The target was a DUF3081 family protein: MDNKLTIKEFLRVFDCVRSSGKLLDNRYVLDEISAWHDYDGYTCWLGYKDVTVTLMFHGSLKIEFDKSSNYSDFTNQCLAMITANHSVKES

The starting antibody Fv, with its heavy chain (HC) and light chain (LC) each numbered sequentially, was: VH: QVQLKESGPGLVQPSQTLSLTCTVSGFSLTRNTVNWVRQATGRGLEWMGGVFLEGGAAYNSALKSRLTITRDTSKSQVFLKMHSLQSEDTATYYCARVKHTNAPFRVIFDAWGQGTTVTVSS VL: DIQMTQSPASLSASLGETVTIECRASEDILGGLAWYQQKPGKSPQLLIYNADTLETGVPSRFSGSGSGTQYSLKINSLQSEDVASYFCQHSLLIPATFGGGTKLELK

The predicted pose of the binder on its target:
């Protein structure tokens, strides 16, 4: 799979969705991307349509989807979100 | 009031096993994670590891082969065992509570024990 | 592992001065940076997390800033109780690593 998110890209998207998204059903949602984590932050997730990406505390990503086109859309949306919001971290 | 207190031997011989206990009060280990951090005299701090609520243990890779961290939530205790001690293991050992944040992998320590000094003598 | 480099290693300043301590990460830590104060003979205490957020009870003369790989701790109007060692720590991934420390003394 070519357009794999890195762990840092995952974390940037996660932080963006958590900080700028709306809380719906215990998940933050921004631009159809959802973000949630377990109680202590040990495991966290990004969701988009049938795509679920799991980041485990030891730094591995687990990627699950049914349609590869949804995964491609997901990675493109994530990268666009990072680019659009890079200036938010300037303060 | 949140408190953490480390206990164990102050003097250990090389190649022996270190066993430390962290006893906590003012918060529950069922909802809070405690990690171990050590500090050699006059030097920087080194994260050692911990047991996380929903996952297994995590350890500093340099220590992983000889380090085991466990807990007993009903006794409000966290334990450290480290085998094959050497003089480089002489340090003050702290247990510290991980701050609960909304961001994953933010291992930040908002409460610390007083520390227990362990000397590995020849 | 992400390496944290602090500068300076030691610092002397007068009461009322403003001091700045620098912390550099070997790679982008996405603002996941904490600062700790350790007074002589005491345990570390959290001052700042997420680069610029003050922990409860920390005086407002402390401030943090930075992004990417470069971060700073600033102490405005230095007080005598600020004599301590200061450590930065990245909190992005495990293992969390600490800077080597900056020892602050009064002139």
């Amino acid at each position: 799979m070519d357009n794999k998110l890195t762990i840092k890209e995952f974390l940037r998207v996660f932080d963006c969705v958590r900080s700028s998204g709306k809380l719906l059903d215990n998940r933050y949602v921004l631009d159809e991307i959802s973000a949630w984590h377990d109680y202590d932050g040990y495991t966290c997730w990004l969701g988009y349509k049938d795509v679920t990406v799991t980041l485990m505390f030891h730094g591995s990503l687990k990627i699950e989807f049914d349609k590869s086109s949804n995964y491609s859309d997901f990675t493109n949306q994530c990268l666009a979100m990072i680019t659009a919001n890079h200036s938010v971290k300037e303060s | 009031q949140v408190q953490l207190k480390e206990s164990g031997p102050g003097l250990v011989q090389p190649s022996q096993t270190l066993s430390l206990t962290c006893t906590v009060s003012g918060f529950s280990l069922t909802r809070n994670t405690v990690n171990w951090v050590r500090q050699a005299t006059g030097r920087g701090l080194e994260w050692m590891g911990g047991v996380f609520l929903e996952g297994g243990a995590a350890y500093n890779s340099a220590l992983k082969s000889r380090l085991t961290i466990t807990r007993d939530t009903s006794k409000s205790q966290v334990f450290l065992k480290m085998h094959s001690l050497q003089s480089e293991d002489t340090a003050t050992y702290y247990c510290a509570r991980v701050k609960h944040t909304n961001a994953p992998f933010r291992v930040i320590f908002d409460a610390w024990g007083q520390g227990t000094t362990v000397t590995v003598s020849s | 592992d992400i390496q944290m480099t602090q500068s300076p290693a030691s610092l002397s300043a007068s009461l009322g001065e403003t001091v700045t301590i620098e912390c550099r990460a070997s790679e982008d830590i996405l603002g996941g940076l904490a600062w700790y104060q350790q007074k002589p003979g005491k345990s570390p205490q959290l001052l700042i997390y997420n680069a610029d957020t003050l922990e409860t009870g920390v005086p407002s003369r402390f401030s943090g800033s930075g992004s990417g790989t470069q971060y700073s701790l600033k102490i405005n109007s230095l007080q005598s109780e600020d004599v301590a060692s200061y450590f930065c720590q990245h909190s992005l991934l495990i293992p969390a690593t600490f800077g080597g420390g900056t020892k602050l003394e009064l002139k």

All structures and binding outcomes described here were computed, and none was measured.

The first variant carried HC p.Phe52Tyr, and the modelled interaction was about as strong as in the starting design, which remained the current lead. Either ring, in CDR-H2, rested against target Tyr42. The pose shifted and HC His100 gained a hydrogen bond to target Tyr39, without net benefit.

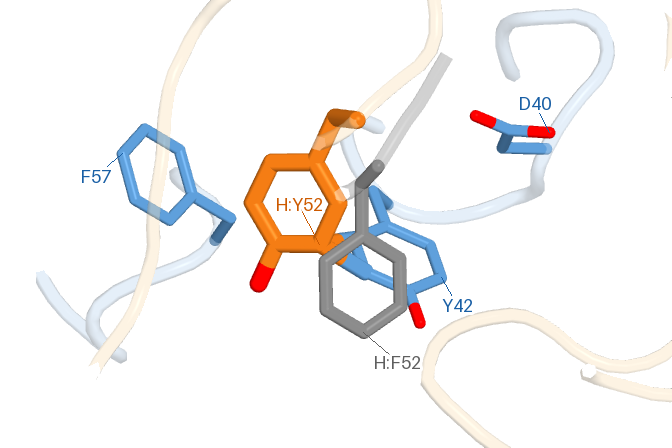
HC p.Phe52Tyr with target Asp40, Tyr42 and Phe57; the old side chain is gray, the new one orange and the target residues blue. These views use one predicted model apiece and draw its polar contacts as dashes; only those that persist from model to model count as bonds in the text.

Combining HC p.Gly55Ile, HC p.His100Tyr and LC p.Glu27Gln was predicted to weaken binding greatly. The complex could not be modelled reliably, so the new contacts were unknown. HC Gly55 and His100 had contributed little direct contact, whereas LC Glu27 had formed a salt bridge with target Lys8. Neutral glutamine cannot keep that pairing, one possible cause of the decline.

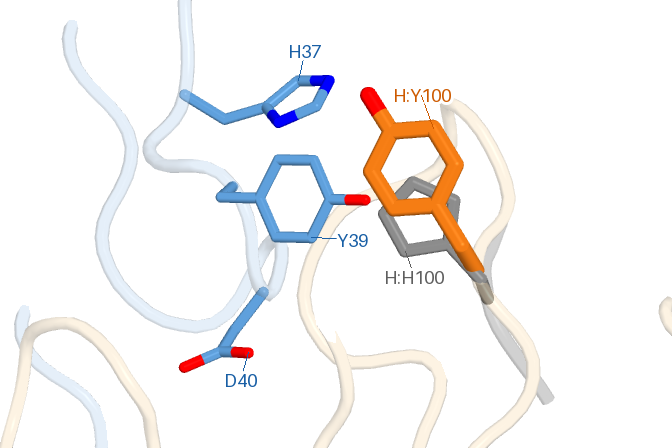
HC p.His100Tyr with target His37, Tyr39 and Asp40.

With HC p.Gly56Tyr and HC p.Pro104Ile, the modelled interface was essentially unchanged. HC Tyr56 lay against target Phe57, which glycine had only grazed. In CDR-H3, HC Ile104 kept proline's contacts with target Leu11 and Phe14 but exchanged Cys44 for Asp15, while HC Phe105 lost target Leu55. Gains and losses may have cancelled.

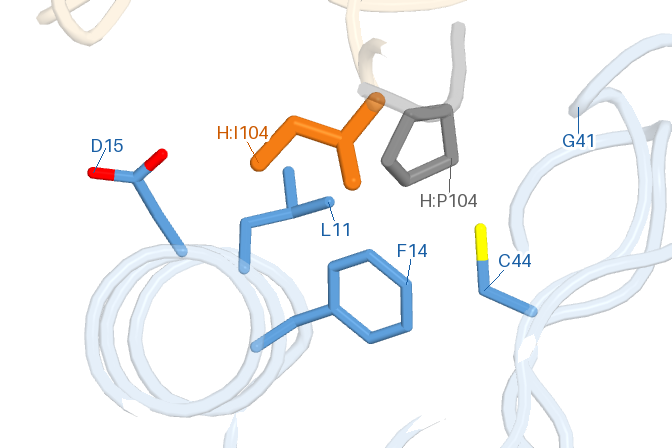
HC p.Pro104Ile with target Leu11, Phe14, Asp15, Gly41 and Cys44.

The replacements HC p.Arg31Thr, HC p.Gly56Ser and HC p.Phe105Arg were together expected neither to help nor to hurt. HC Phe105 had lain against target Leu55, Met56 and Phe57. Arginine kept the Leu55 contact and hydrogen-bonded to the target backbone at Tyr42, Met56 and Phe57, while its own backbone bonded to that of Gly41. HC Thr31 reached target Tyr39 and HC Ser56 reached target Phe57, but LC Leu93 lost target Ile7. The richer network brought no overall gain.

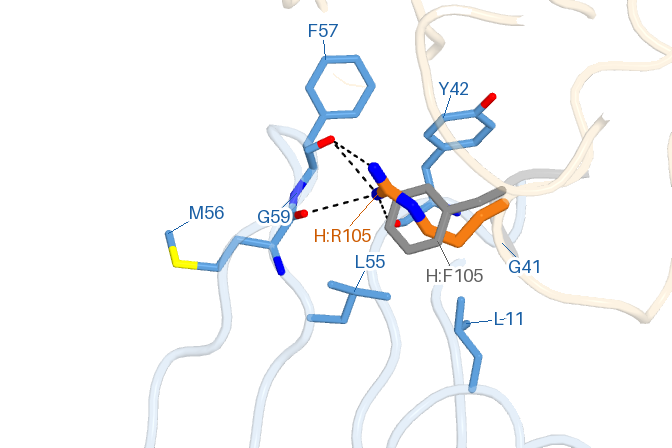
HC p.Phe105Arg with target Leu11, Gly41, Tyr42, Leu55, Met56, Phe57 and Gly59.

When HC p.Leu53Arg was paired with LC p.Leu30Trp, the modelled interface deteriorated sharply, leaving no dependable pose. HC Leu53 had met target Asp40 through packing and a backbone hydrogen bond, and LC Leu30 had fitted against Lys8, Leu11 and Arg12 of a target helix. Either larger side chain could have disrupted an established fit.

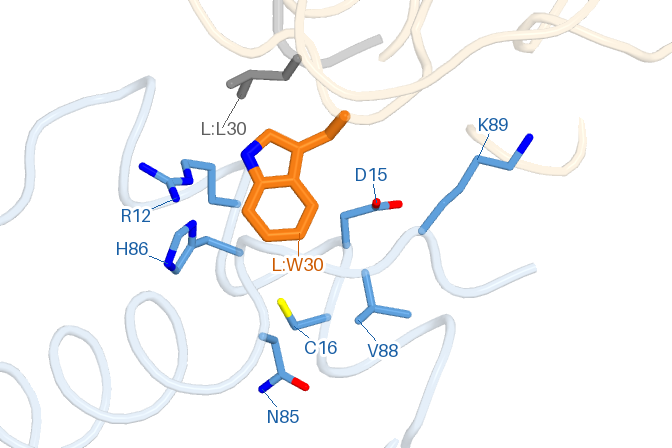
LC p.Leu30Trp with target Arg12, Asp15, Cys16, Asn85, His86, Val88 and Lys89.

HC p.Asn102Lys left predicted binding much the same. Like asparagine, lysine only brushed target Arg18 and His37, so its charge probably mattered little at this peripheral site.

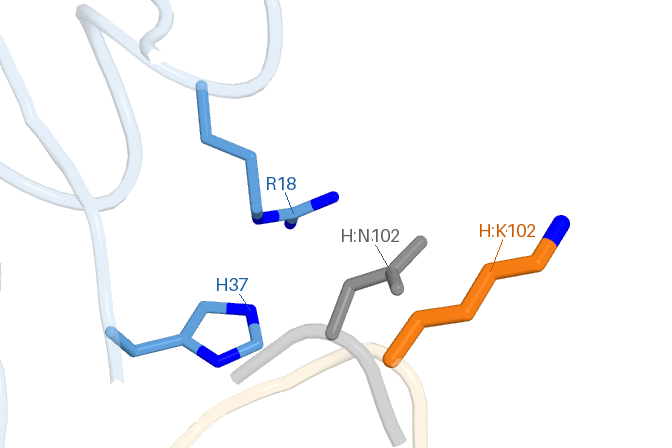
HC p.Asn102Lys with target Arg18 and His37.

A variant with HC p.Gly56Leu and LC p.Glu27Trp was expected to hurt binding. Its pose was too uncertain to read. As in the earlier glutamine variant, the LC Glu27 charge that paired with target Lys8 was removed, although the leucine near target Phe57 may also have contributed.

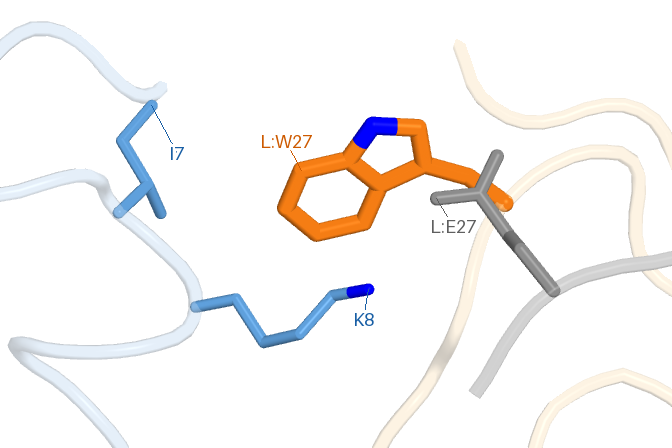
LC p.Glu27Trp with target Ile7 and Lys8.

With HC p.Phe105Arg and LC p.Ile94Phe, the modelled interaction got stronger, and this variant became the current lead. HC Arg105 rebuilt its hydrogen bonds to the target backbone. In CDR-L3, where isoleucine had scarcely reached target Phe57, LC Phe94 engaged both Tyr42 and Phe57, and HC Phe52 now also met Phe57. The clustered rings plausibly complemented the arginine's polar network, though neither replacement was tested alone. HC Glu54 gained a hydrogen bond to the target Tyr39 backbone but sat near the like charge of Asp38.

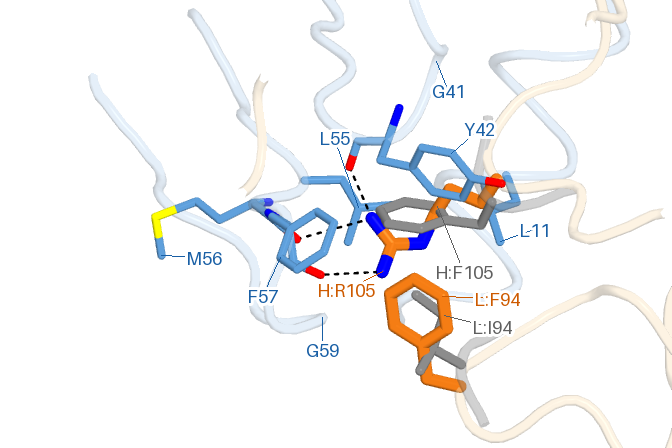
HC p.Phe105Arg and LC p.Ile94Phe with target Leu11, Gly41, Tyr42, Leu55, Met56, Phe57 and Gly59.

Adding HC p.Gly55Ile and HC p.Gly56Ser to the new lead was predicted to weaken binding. Both glycines had skimmed target Phe57; isoleucine now pressed against it, while serine made no lasting contact. HC Arg105 lost its contact with target Leu55 and its bond to the Phe57 backbone. Replacing adjacent glycines may have reshaped CDR-H2 at the expense of that network.

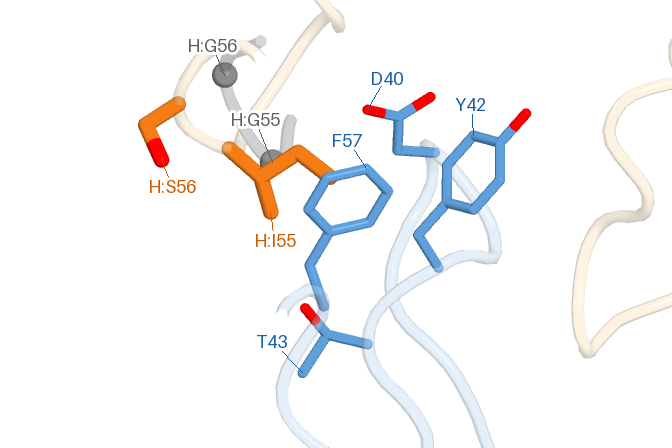
HC p.Gly55Ile and HC p.Gly56Ser with target Asp40, Tyr42, Thr43 and Phe57.

The modelled interaction got weaker with HC p.Pro104Ile and LC p.Leu30Gln. HC Ile104 retained proline's partners and added target His37 and Gly41. LC Gln30 stayed against target Lys8 and Arg12, bonded to the Lys8 backbone and reached Val88. These contacts did not explain the decline; losing proline's rigidity or leucine's hydrophobic surface might have.

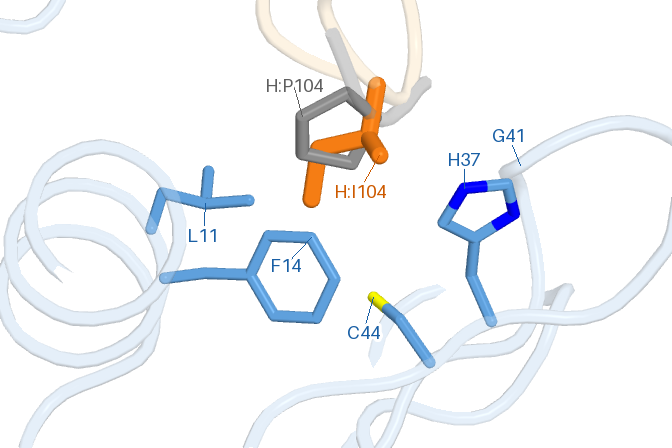
HC p.Pro104Ile with target Leu11, Phe14, His37, Gly41 and Cys44.

HC p.Gly56Asn alone improved the modelled interface and was carried forward into the current lead. Asparagine turned glycine's glancing contact with target Phe57 into firm packing, even as HC Glu54 lost hydrogen bonds to target Tyr39 and Asp40. Earlier variants with tyrosine or serine here had also reached Phe57 without a gain, albeit alongside other replacements. Asparagine's tolerance of backbone shapes typical of glycine may therefore have mattered too.

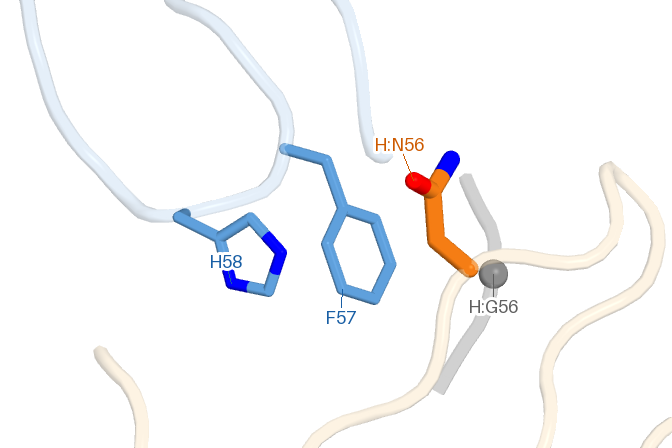
HC p.Gly56Asn with target Phe57 and His58.

HC p.Asp110Glu made no appreciable difference to predicted binding. Neither acid made steady contact with the target, and the charge was conserved.

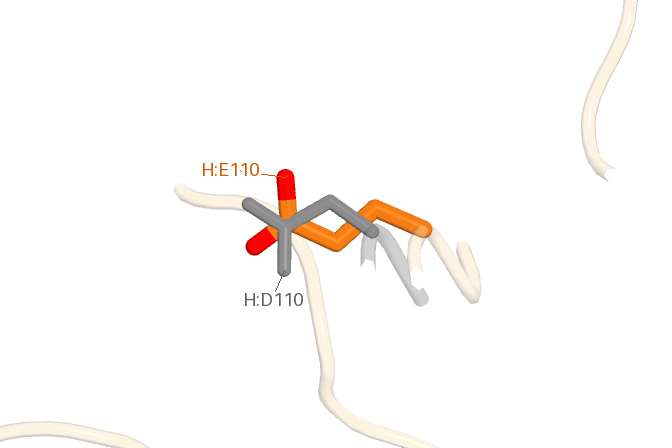
HC p.Asp110Glu, with no target residue close enough to be drawn.

Together, HC p.Arg31Ala and HC p.Leu53Lys were expected to hurt. HC position 31 remained at the fringe of target Tyr39. HC Lys53 preserved leucine's contacts with target Tyr39 and Asp40 and added a salt bridge to Asp40, so the contacts offered no clear explanation. An exposed ion pair may not repay the cost of stripping water from its charges.

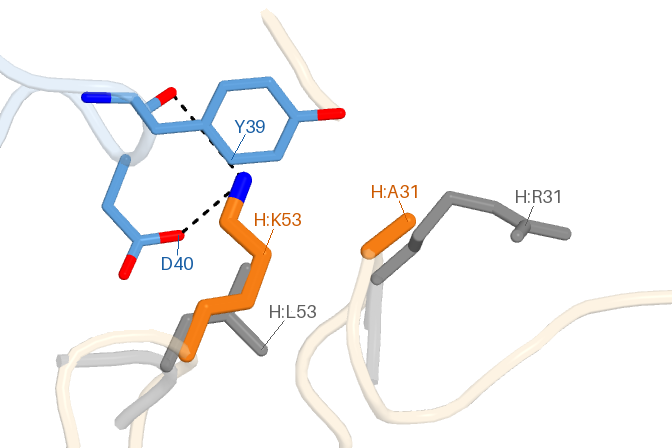
HC p.Leu53Lys and HC p.Arg31Ala with target Tyr39 and Asp40.

The combination of HC p.Glu54Ser, HC p.Ala57Thr and HC p.Asn102Glu was predicted to strengthen binding and became the current lead. Serine removed the negative charge beside target Asp38 and only lightly touched Asp40 and Phe57. HC Thr57 stayed marginal to target Phe57 and His58, and HC Glu102 lay loosely near target Arg18 and Tyr28 without a salt bridge. Relief of repulsion was a plausible explanation, but the individual effects were not separated.

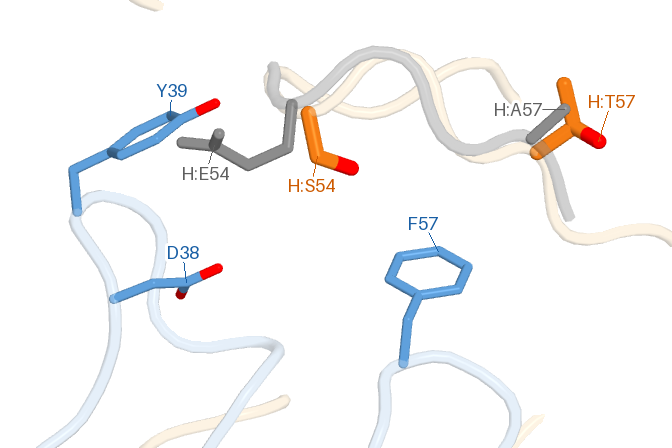
HC p.Glu54Ser and HC p.Ala57Thr with target Asp38, Tyr39 and Phe57.

The modelled interface deteriorated on introducing HC p.Phe52Trp, HC p.Ser54Trp and HC p.Pro104Lys. HC Trp52 kept target Tyr42 and Phe57, and HC Trp54 merely grazed target Asp38. HC Lys104 gave up proline's packing against target Phe14 and Cys44, while the backbone bonds from HC Leu53 to target Asp40 and from HC Arg105 to target Gly41 disappeared. Added bulk and a charge at a nonpolar site may both have unsettled the loops.

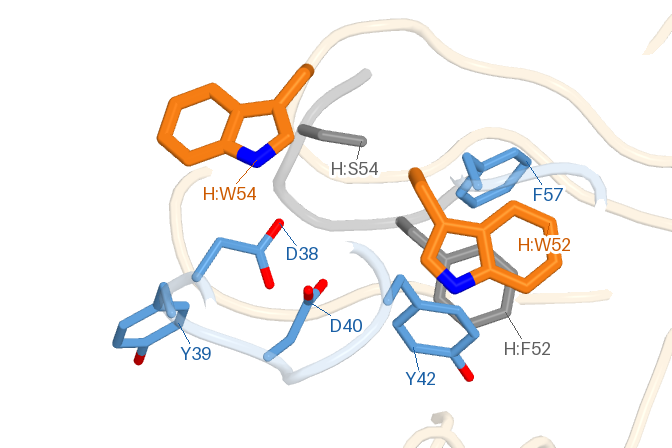
HC p.Phe52Trp and HC p.Ser54Trp with target Asp38, Tyr39, Asp40, Tyr42 and Phe57.

With HC p.Val98Met, the modelled interaction got weaker. Methionine reached target Tyr42, which valine had hardly touched, and HC Arg31 gained a hydrogen bond to target Tyr39. No lost contact accounted for the result; the compact, branched valine may have better supported the base of CDR-H3.

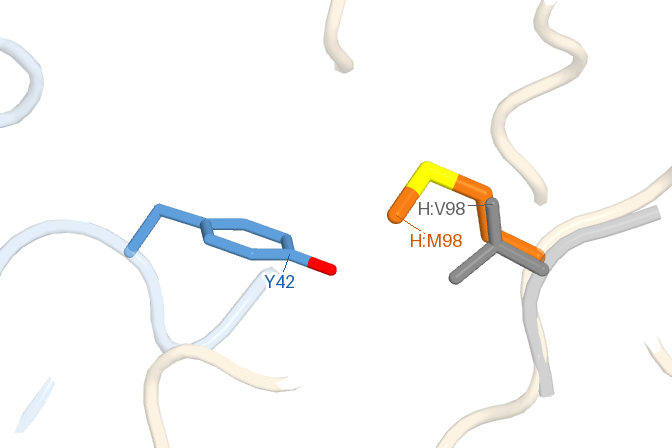
HC p.Val98Met with target Tyr42.

Pairing HC p.Val98Met with LC p.Leu92Met was also predicted to weaken binding. HC Met98 again met target Tyr42, while LC Met92 kept target Leu11 but lost leucine's contact with Lys8. Since the HC replacement was unfavorable alone, the effect of the LC replacement remained uncertain.

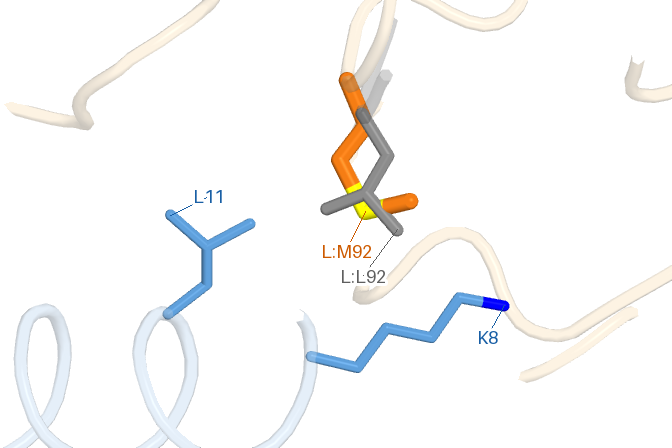
LC p.Leu92Met with target Lys8 and Leu11.

HC p.His100Lys with LC p.Phe94Leu made the modelled interaction weaker. Neither residue at HC position 100 engaged the target steadily, whereas leucine at LC position 94 lost the ring's contacts with target Tyr42 and Phe57. This suggested a need for an aromatic side chain there, although the lysine could have acted indirectly.

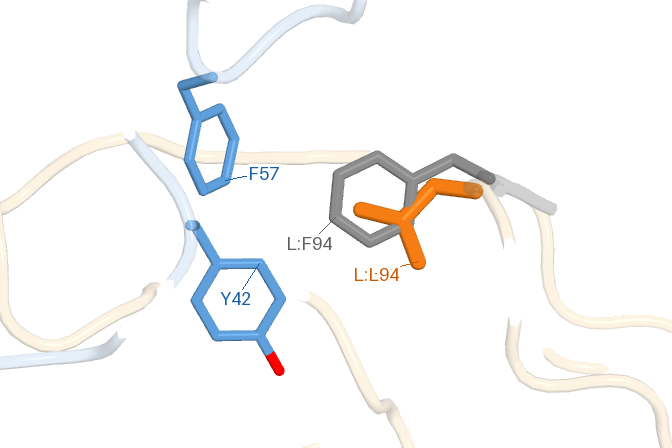
LC p.Phe94Leu with target Tyr42 and Phe57.

The best design overall carried HC p.Glu54Ser, p.Gly56Asn, p.Ala57Thr, p.Asn102Glu and p.Phe105Arg, together with LC p.Ile94Phe. Its predicted binding was far stronger than that of the starting design, with moderate confidence in the modelled interface.

Its sequence was: VH: QVQLKESGPGLVQPSQTLSLTCTVSGFSLTRNTVNWVRQATGRGLEWMGGVFLSGNTAYNSALKSRLTITRDTSKSQVFLKMHSLQSEDTATYYCARVKHTEAPRRVIFDAWGQGTTVTVSS VL: DIQMTQSPASLSASLGETVTIECRASEDILGGLAWYQQKPGKSPQLLIYNADTLETGVPSRFSGSGSGTQYSLKINSLQSEDVASYFCQHSLLFPATFGGGTKLELK

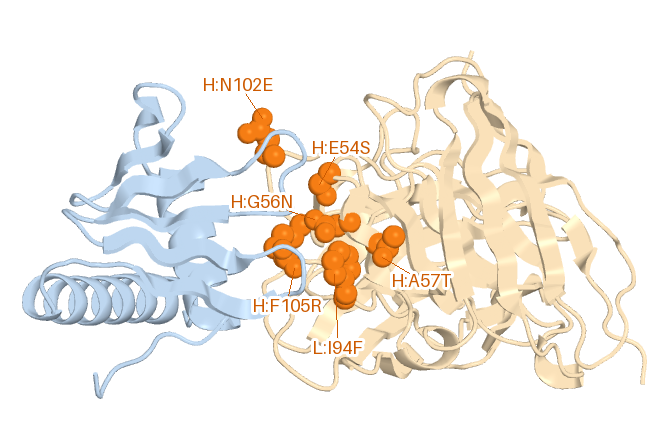
The whole final complex, with the target pale blue, the binder pale orange and the side chains that differ from the start as orange spheres.

The predictions favored a binder that surrounded target Tyr42 and Phe57 with phenylalanines at HC 52 and LC 94, with compact HC Asn56 and Ala58 also against Phe57. Alongside these, they favored arginine at HC 105, bonding to the target backbone at Tyr42, Met56 and Phe57. Backbone bonds from HC Leu53, Arg105 and Arg106 held target Asp40, Gly41 and Tyr42, respectively, and nonpolar HC Pro104 covered target Phe14 and Cys44. At the target helix, the favored design kept acidic LC Glu27 and Asp28 opposite Lys8 and Arg12, with leucines at LC 30 and 92 providing packing.

The predictions argued against methionine at HC 98 and, less directly because those replacements came in groups, against an acid beside target Asp38, loss of the charge at LC 27, isoleucine at HC 55, basic residues at HC 53 or 104, and loss of the ring at LC 94. Extra contacts alone often brought no predicted gain; the favored designs combined aromatic packing, backbone hydrogen bonds and compatible charges.